The antibody Fv covered a stretch of β-strands, the helices beside them and a basic loop on a polymerase beta nucleotidyltransferase domain-containing protein from Methanosarcinales. All structures and outcomes here were computed, not measured.

Target: MDETPTTLDEIAGKIVNTIHPEKIIIFGSPAYSEPTEKSDIGILVIMETAKREIERIVVVNKLIREHRKKIDFNILVKTPAEVKHRLEICDPVISETISIGKVLARRKITHKTTKPLIT

Starting Fv: VH: EVQLVESGGGLVQPGGSLRLSCAASGFTFISDDIHWVRQAPGKGLEWVASIDPYLGFTSYADSVKGRFTISADTSKNTAYLQMNSLRAEDTAVYYCARLVQLGVLDEVFAYWGQGTLVTVSS VL: DIQMTQSPSSLSASVGDRVTITCRASQSAFLTVAWYQQKPGKAPKLLIYSSTKLQSGVPSRFSGSRSGTDFTLTISSLQPEDFATYYCQQSNDMTSTFGQGTKVEIK

Structure prediction before any mutation:
Amino acid sequence: MDETPTTLDEIAGKIVNTIHPEKIIIFGSPAYSEPTEKSDIGILVIMETAKREIERIVVVNKLIREHRKKIDFNILVKTPAEVKHRLEICDPVISETISIGKVLARRKITHKTTKPLIT
Amino acid sequence: EVQLVESGGGLVQPGGSLRLSCAASGFTFISDDIHWVRQAPGKGLEWVASIDPYLGFTSYADSVKGRFTISADTSKNTAYLQMNSLRAEDTAVYYCARLVQLGVLDEVFAYWGQGTLVTVSS
Amino acid sequence: DIQMTQSPSSLSASVGDRVTITCRASQSAFLTVAWYQQKPGKAPKLLIYSSTKLQSGVPSRFSGSRSGTDFTLTISSLQPEDFATYYCQQSNDMTSTFGQGTKVEIK
Repeated sequence: MDETPTTLDEIAGKIVNTIHPEKIIIFGSPAYSEPTEKSDIGILVIMETAKREIERIVVVNKLIREHRKKIDFNILVKTPAEVKHRLEICDPVISETISIGKVLARRKITHKTTKPLIT
Repeated sequence: EVQLVESGGGLVQPGGSLRLSCAASGFTFISDDIHWVRQAPGKGLEWVASIDPYLGFTSYADSVKGRFTISADTSKNTAYLQMNSLRAEDTAVYYCARLVQLGVLDEVFAYWGQGTLVTVSS
Repeated sequence: DIQMTQSPSSLSASVGDRVTITCRASQSAFLTVAWYQQKPGKAPKLLIYSSTKLQSGVPSRFSGSRSGTDFTLTISSLQPEDFATYYCQQSNDMTSTFGQGTKVEIK
């Protein structure tokens, strides 16, 4: 039985609930052919932020530390403007991520009102 | 109730242009991707283009890249497909469809319009 | 680029028959498949999502299964309203791929 969806749902929840990204995309080379020793699973987090890229990556790595013990994740954290620019110049990593990556989570547009269900 | 209504189809000569509209109701347009999917007479479904209206990302099938432009006007809750340099092989019913996430890693076309016919003929 | 190869392209069956349609993906990573029914002159209708899950309002005679890169739609007892064309589909970020379709005709 494949447990990958349950693990990915936990990862998405930790990231979404802490840093509220616009979109999370998962991609990986080993799942499309025979795995290699260098094949990894990648996560692209798209979010608005003023932080430097290394600072963004450190935050995400801390959030998923428990999962990183089992799976070697390559983490990218880009702003929407950075993704748009990378697509315009045909960046091979970002272009591949859009072409064969899967959406793990996306920000939902909701009303500003939240009410507790039980108080 | 979620609805998508396409309009703007018709007869056009090769090399001509046409703009399709997809008017949405019953949901906030910006929250999900909008896609165009076409079906030539007697043929299967072919994905054509998509837009993420919130992030402004677009994507196109190779068969239409450079000729078709997808856009959205979120204030009018409407997506558009501008089709230029039309060819006979572009003759099809054009559907707009809303891609929604129903499960982990599972994005599907849960909502479709009824389609609009584009005929490219001399 | 993920390709979805659907078979058969058409089949003939009688009411009450068990019908099986197969879709093969060129790659298997993180893959889920949806199945759609389309009747002439109508938009496609979602039947199955996440490869095996039945959409609300769809009769239980429809089921989906997966074995590796092979995805199967099964109709356990074909009904008159089930004569239609069926498509498999998968999505990546910003792109989607459909199988070629399977026309189910009355024998």

Numbering is sequential along each chain. H: and L: mark the binder's heavy and light chains, and unprefixed residues are the target's. Initially, H:Asp33 and H:Glu107 formed salt bridges with Arg106, as H:Asp52 and L:Asp93 did with Lys23. L:Phe30 lay against Leu8, Ile26, Phe27 and Ile41, and H:Phe57 against Val83 and Lys84. Each variant was compared with the parent sequence, the best design up to that point.

## Variant 1

H:Thr28→Ile with L:Ala29→Met was predicted to benefit binding. In CDR-H1, threonine had made no lasting contact, whereas isoleucine packed against Ile109 and Thr110. In CDR-L1, methionine reached Tyr32, which alanine had only grazed, and elsewhere H:Tyr54 picked up Pro116 and Leu117. Added nonpolar contact plausibly helped, though neither substitution was isolated. Both entered the parent sequence.

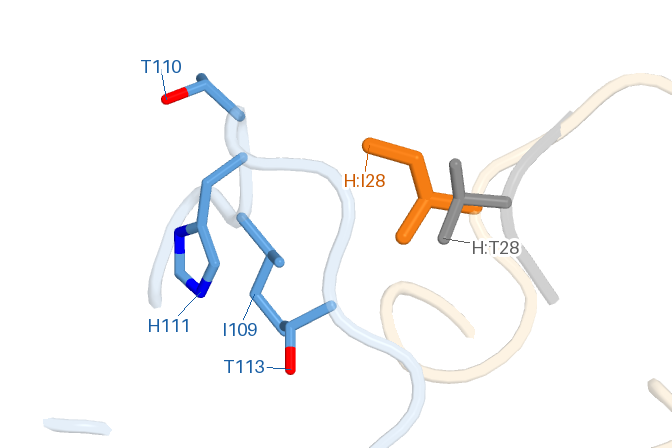
H:Thr28→Ile near Ile109 and Thr110, with the old side chain gray, the new one orange and target residues blue. Here and below, any dashes link polar atoms that lie close in one sampled model; the discussion ignores those that don't recur across predictions.

## Variant 2

For H:Ser31→Asp with L:Leu31→Thr, the computed effect was neutral, and the parent sequence stayed. Serine had brushed Arg107 and Ile109, while aspartate hydrogen-bonded to Lys108 and the Ile109 backbone. H:Tyr54 lost its Ile109 packing and its backbone bond to Leu117, perhaps cancelling the gain. Either residue at L:31 only skimmed Lys102.

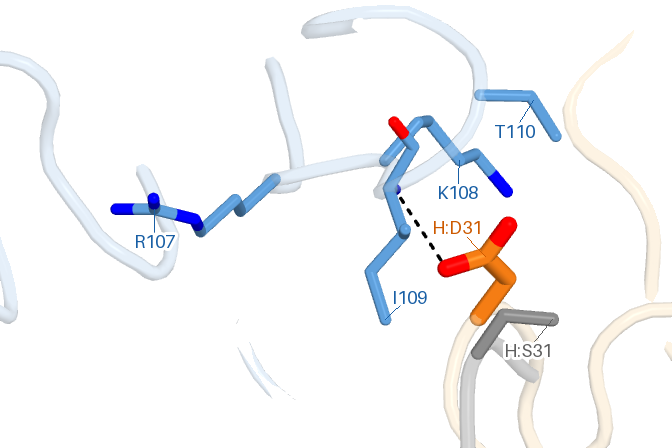
H:Ser31→Asp beside Arg107, Lys108 and Ile109.

## Variant 3

With H:Asp33→Glu and L:Phe30→Asp, the binder was predicted to underperform the parent sequence badly, and both were dropped. No reliable pose emerged, so the new contacts were unknown. Glutamate lengthened a partner of Arg106, while aspartate put a charge where the CDR-L1 ring had met Leu8, Ile26, Phe27 and Ile41. Burying a carboxylate there would probably be costly.

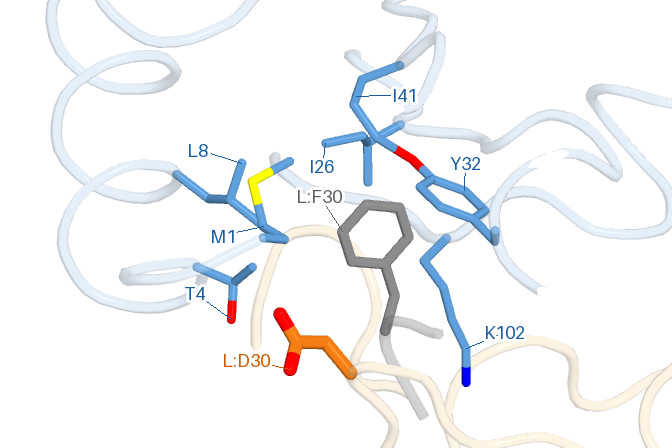
L:Phe30→Asp overlaid on the parent pose, near Leu8, Ile26 and Ile41.

## Variant 4

H:Tyr54→Glu with H:Val104→Leu was likely detrimental to binding and was not kept. The CDR-H2 tyrosine had spanned Arg107, Ile109, Pro116 and Leu117. Glutamate formed a salt bridge with Arg107 and kept Ile109, but gave up the other two. In CDR-H3, leucine exchanged Asp9 for Pro5 and Leu104, while neighboring H:Leu105 lost Leu8. The new charge pair apparently could not repay the lost packing.

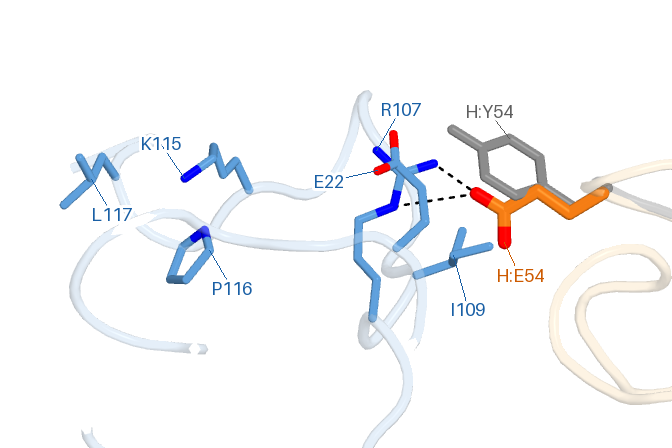
H:Tyr54→Glu among Arg107, Ile109, Pro116 and Leu117.

## Variant 5

The predicted effect of L:Leu31→Pro alone was strongly unfavorable, so leucine stayed. It had hardly touched Lys102, and proline made no persistent contact. Yet the binder shifted, L:Phe30 lost Phe27 and Ile41, and L:Gln90 lost its hydrogen bond to Lys102. Since threonine had been tolerated in variant 2, proline's constrained backbone probably distorted CDR-L1.

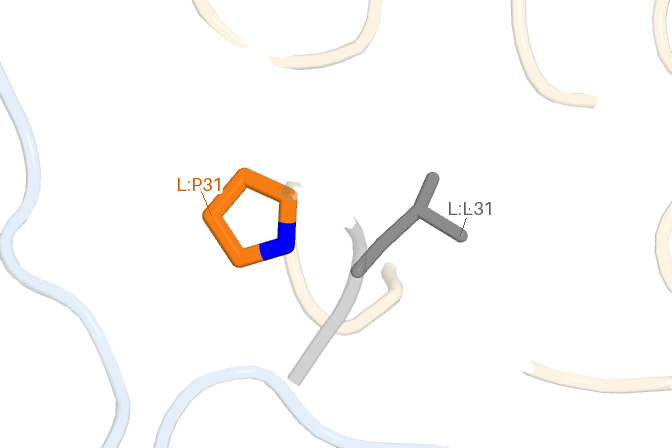
L:Leu31→Pro with the old binder overlaid on the new pose, and no target residue close enough to draw.

## Variant 6

Carrying H:Tyr54→Trp and H:Leu55→Glu, the binder fell far below the parent sequence in the model, and neither was retained. It could not be placed with confidence. Tryptophan enlarged the ring beside Ile109 and Leu117, while glutamate replaced a leucine resting on Glu22, Pro80 and Leu117. Repulsion from Glu22 was one possible cause.

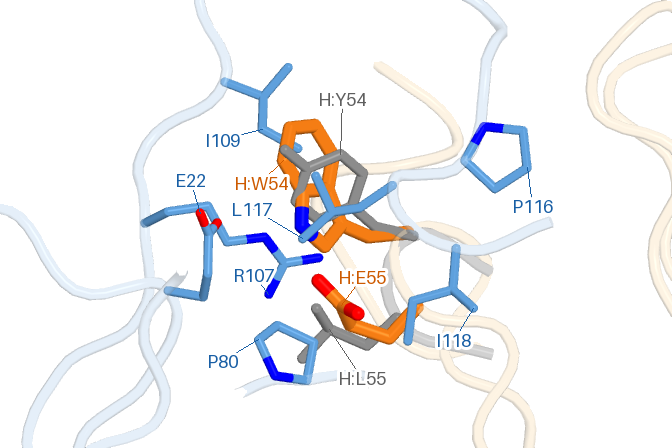
H:Tyr54→Trp and H:Leu55→Glu overlaid on the parent pose, near Glu22, Pro80 and Leu117.

## Variant 7

H:Phe57→Met with L:Asn92→Leu was expected to be highly detrimental to binding and was discarded. Phenylalanine had covered Ile46, Val83, Lys84 and Leu87, of which the slimmer methionine kept only Val83. In CDR-L3, leucine packed on Ile100 and Lys102 but could not reproduce asparagine's hydrogen bond to the Ile100 backbone. L:Gln90 and L:Thr95 also lost hydrogen bonds, so either site could have been responsible.

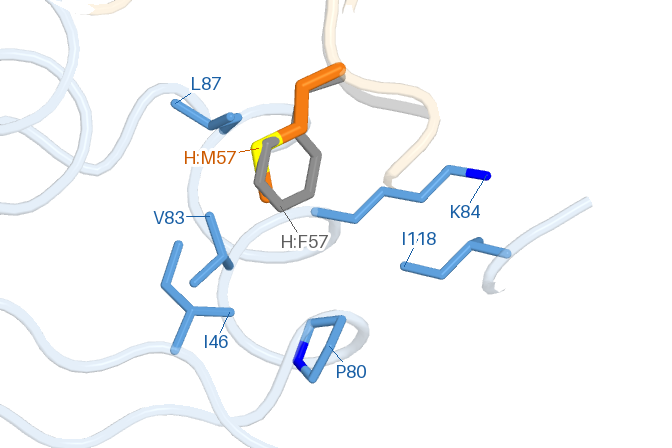
H:Phe57→Met facing Ile46, Val83, Lys84 and Leu87.

## Variant 8

For H:Phe57→Leu with L:Phe30→Arg, the computed effect was severely unfavorable, leaving the parent sequence unchanged. There was no trustworthy pose to inspect. Both rings had occupied largely hydrophobic patches. Leucine offered less surface toward Val83 and Leu87, and arginine presumably suited Leu8 and Ile26 poorly.

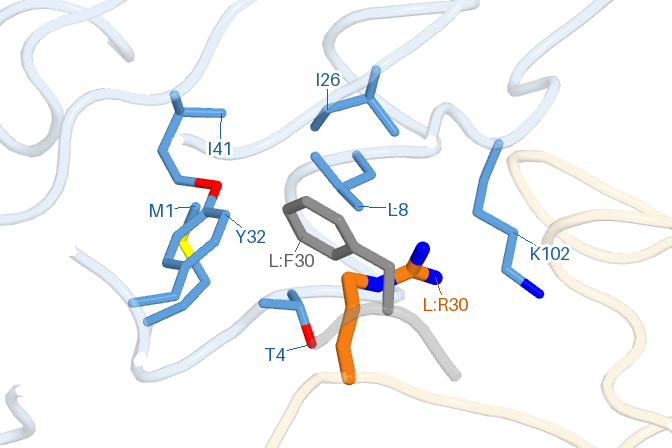
L:Phe30→Arg overlaid on the parent pose, near Leu8, Ile26 and Ile41.

## Variant 9

With only H:Ile28→Val, the binder was predicted to perform like the parent sequence, which was retained. Isoleucine's packing on Ile109 and Thr110 gave way to glancing contact with Ile109 and His111. That packing therefore seemed to matter little by itself.

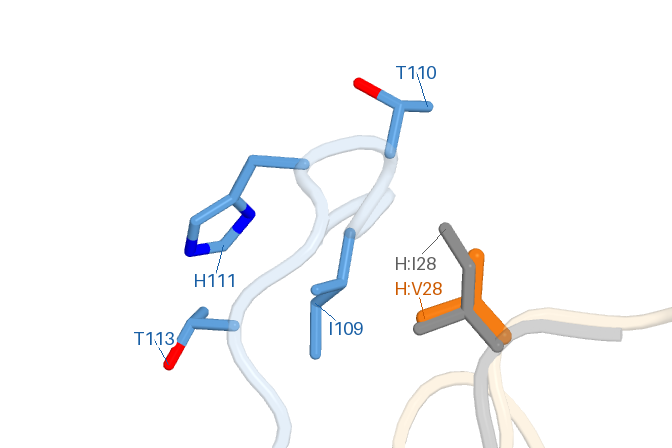
H:Ile28→Val near Ile109, Thr110 and His111.

## Variant 10

H:Ile28→Val with H:Ser31→Ile was likely very detrimental to binding and was set aside. Valine now rested on His111, and H:Ile31 lacked even serine's light contacts. H:Tyr54 and H:Leu55 both lost Leu117. Because valine alone had been neutral, the evidence pointed to H:Ile31, perhaps too bulky and nonpolar for a position facing the basic loop.

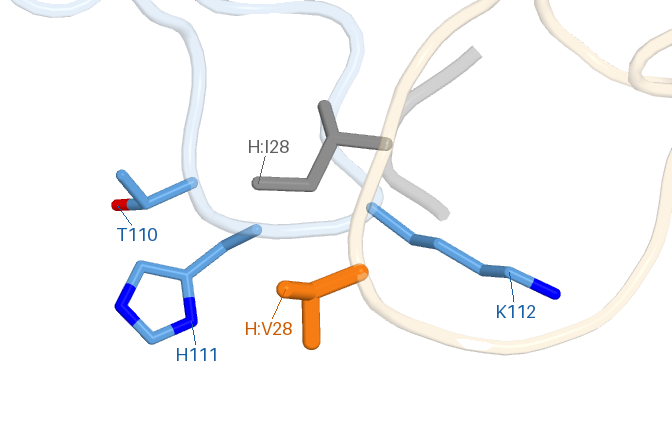
H:Ile28→Val near Thr110, His111 and Lys112, with the old binder overlaid on the new pose.

## Variant 11

The modelled effect of H:Tyr54→Trp with H:Leu105→Lys was unfavorable, and neither was adopted. Tryptophan kept Arg107 and Ile109 and reached Glu22 and Thr113, but lost Pro116 and Leu117. Lysine retained Leu8 and Lys102 and gained a salt bridge with Glu3 and a backbone bond to Val103, while surrendering Leu104. Placing a charge beside Leu8 may have cost more than these bonds returned.

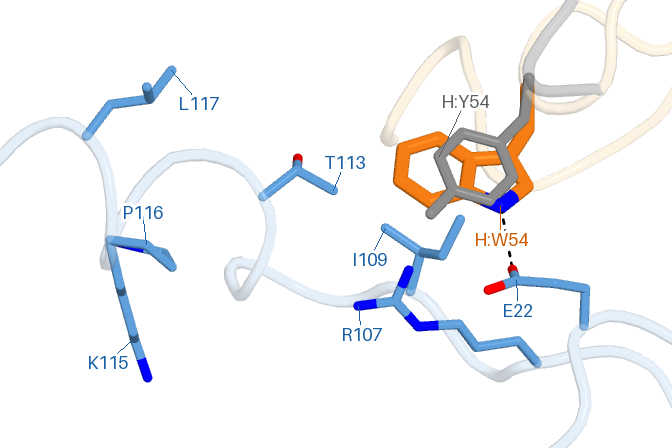
H:Tyr54→Trp among Glu22, Arg107, Ile109 and Thr113.

## Variant 12

With L:Phe30→Met and L:Ser91→Asp, the binder was predicted to underperform the parent sequence, which stayed. Methionine touched only Thr4, abandoning the ring's hydrophobic patch. L:Asp91 preserved serine's backbone hydrogen bond to Lys102, although L:Gln90 lost its bond to that lysine. The vacated patch seemed the likelier cause, suggesting that hydrophobicity without the ring's shape was insufficient.

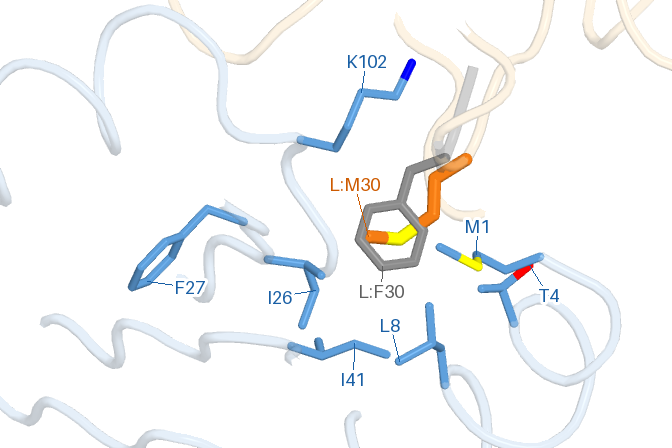
L:Phe30→Met near Thr4, Leu8, Ile26, Phe27 and Ile41.

## Variant 13

H:Ile28→Thr with L:Asp93→Glu was expected to be strongly detrimental to binding and was not carried forward. Threonine left Ile109 and Thr110 and merely grazed His111. Glutamate kept all of aspartate's contacts, including the Lys23 salt bridge. H:Tyr54 lost Arg107, Pro116 and its backbone bond to Leu117, but the contacts did not readily explain so large a drop.

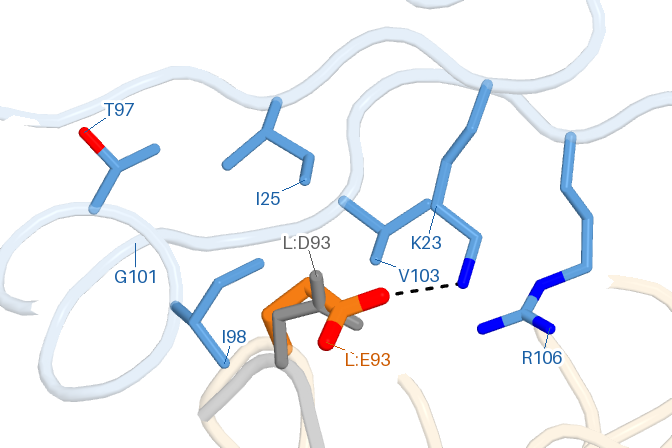
L:Asp93→Glu among Lys23, Ile25, Ile98, Gly101 and Val103.

## Variant 14

For H:Asp33→Gly with H:Tyr54→Trp, the computed effect was neutral, so the parent sequence remained. Glycine removed a salt bridge to Arg106. Tryptophan again held Arg107 and Ile109 and bonded to Glu22, without Pro116 or Leu117. Unless the substitutions offset each other, that bridge was dispensable and tryptophan acceptable, which would shift suspicion in variants 6 and 11 toward H:Glu55 and H:Lys105.

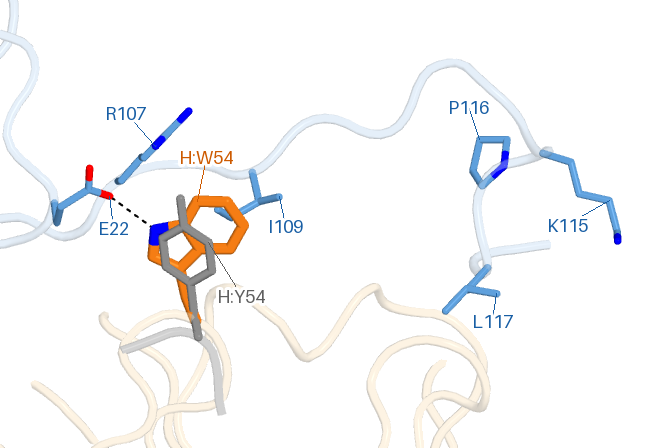
H:Tyr54→Trp beside Glu22, Arg107 and Ile109.

## Variant 15

With L:Asp93→Asn alone, the binder was predicted to outperform the parent sequence and replaced it. The Lys23 salt bridge became a hydrogen bond, while Ile25 and Val103 packing and the backbone bond to Gly101 persisted. Asparagine also bonded to the Ile98 backbone, as an amide can by donating a hydrogen. A neutral group was probably also easier to bury among these nonpolar residues.

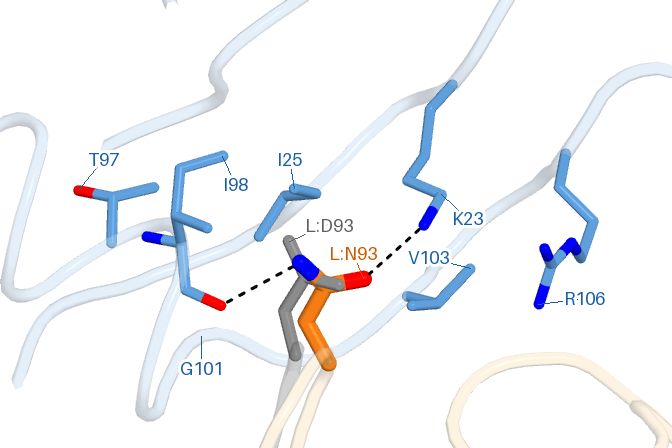
L:Asp93→Asn among Lys23, Ile25, Ile98, Gly101 and Val103.

## Variant 16

H:Ser31→Asn with H:Asp33→Asn was likely beneficial for binding, and both were kept. Where serine had only brushed the loop, H:Asn31 packed on Lys108 and Ile109 and hydrogen-bonded to Arg106 and the Ile109 backbone. H:Asn33 held Arg106 by a hydrogen bond in place of the salt bridge. New bridges joined H:Asp32 to Lys108 and H:Asp52 to Arg106. This richer polar network plausibly explained the gain, though neither substitution could be credited alone.

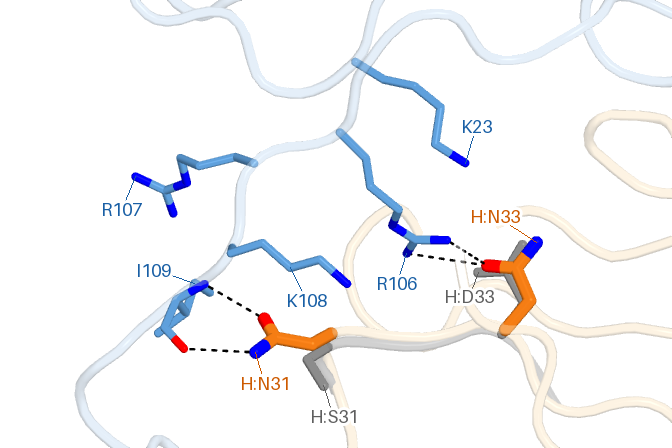
H:Ser31→Asn and H:Asp33→Asn beside Arg106, Lys108 and Ile109.

## What the predictions favor

Variant 16 was the best overall, with a confidently modelled interface and predicted binding far better than the start. It carried H:Thr28→Ile, H:Ser31→Asn, H:Asp33→Asn, L:Ala29→Met and L:Asp93→Asn.

Final Fv: VH: EVQLVESGGGLVQPGGSLRLSCAASGFIFINDNIHWVRQAPGKGLEWVASIDPYLGFTSYADSVKGRFTISADTSKNTAYLQMNSLRAEDTAVYYCARLVQLGVLDEVFAYWGQGTLVTVSS VL: DIQMTQSPSSLSASVGDRVTITCRASQSMFLTVAWYQQKPGKAPKLLIYSSTKLQSGVPSRFSGSRSGTDFTLTISSLQPEDFATYYCQQSNNMTSTFGQGTKVEIK

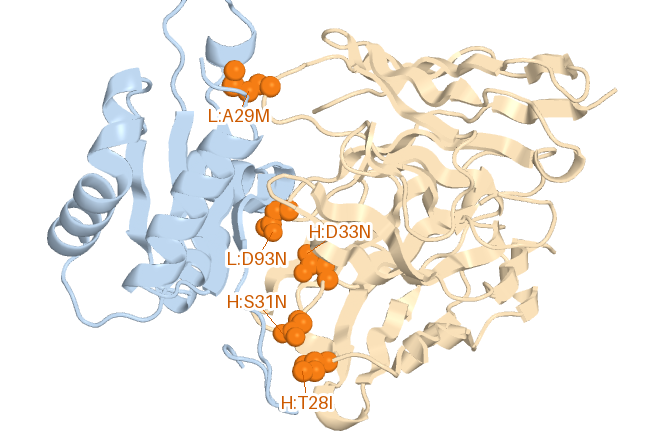
The final complex, with the target pale blue, the binder pale orange and side chains that differ from the start as orange spheres.

The predictions favored phenylalanine on two hydrophobic patches: L:30 against Leu8, Ile26 and Ile41, and H:57 against Ile46, Val83 and Leu87. Every replacement there fared worse, although always alongside another substitution. They also favored an aromatic at H:54 beside Ile109, leucines at H:55 and H:105, and isoleucine or valine at H:28.

Despite the target's basic residues, the preferred designs used neutral asparagine at L:93 and, as a pair, at H:31 and H:33. Acids at H:32, H:52 and H:107 supplied the salt bridges, while H:Gln101 and L:90 through L:95 hydrogen-bonded along the stretch from Ile98 to Leu104.

The clearest things to avoid were proline at L:31 and isoleucine at H:31. On less direct evidence, the predictions also disfavored charges at L:30, H:54, H:55 and H:105, and longer acids at H:33 and L:93.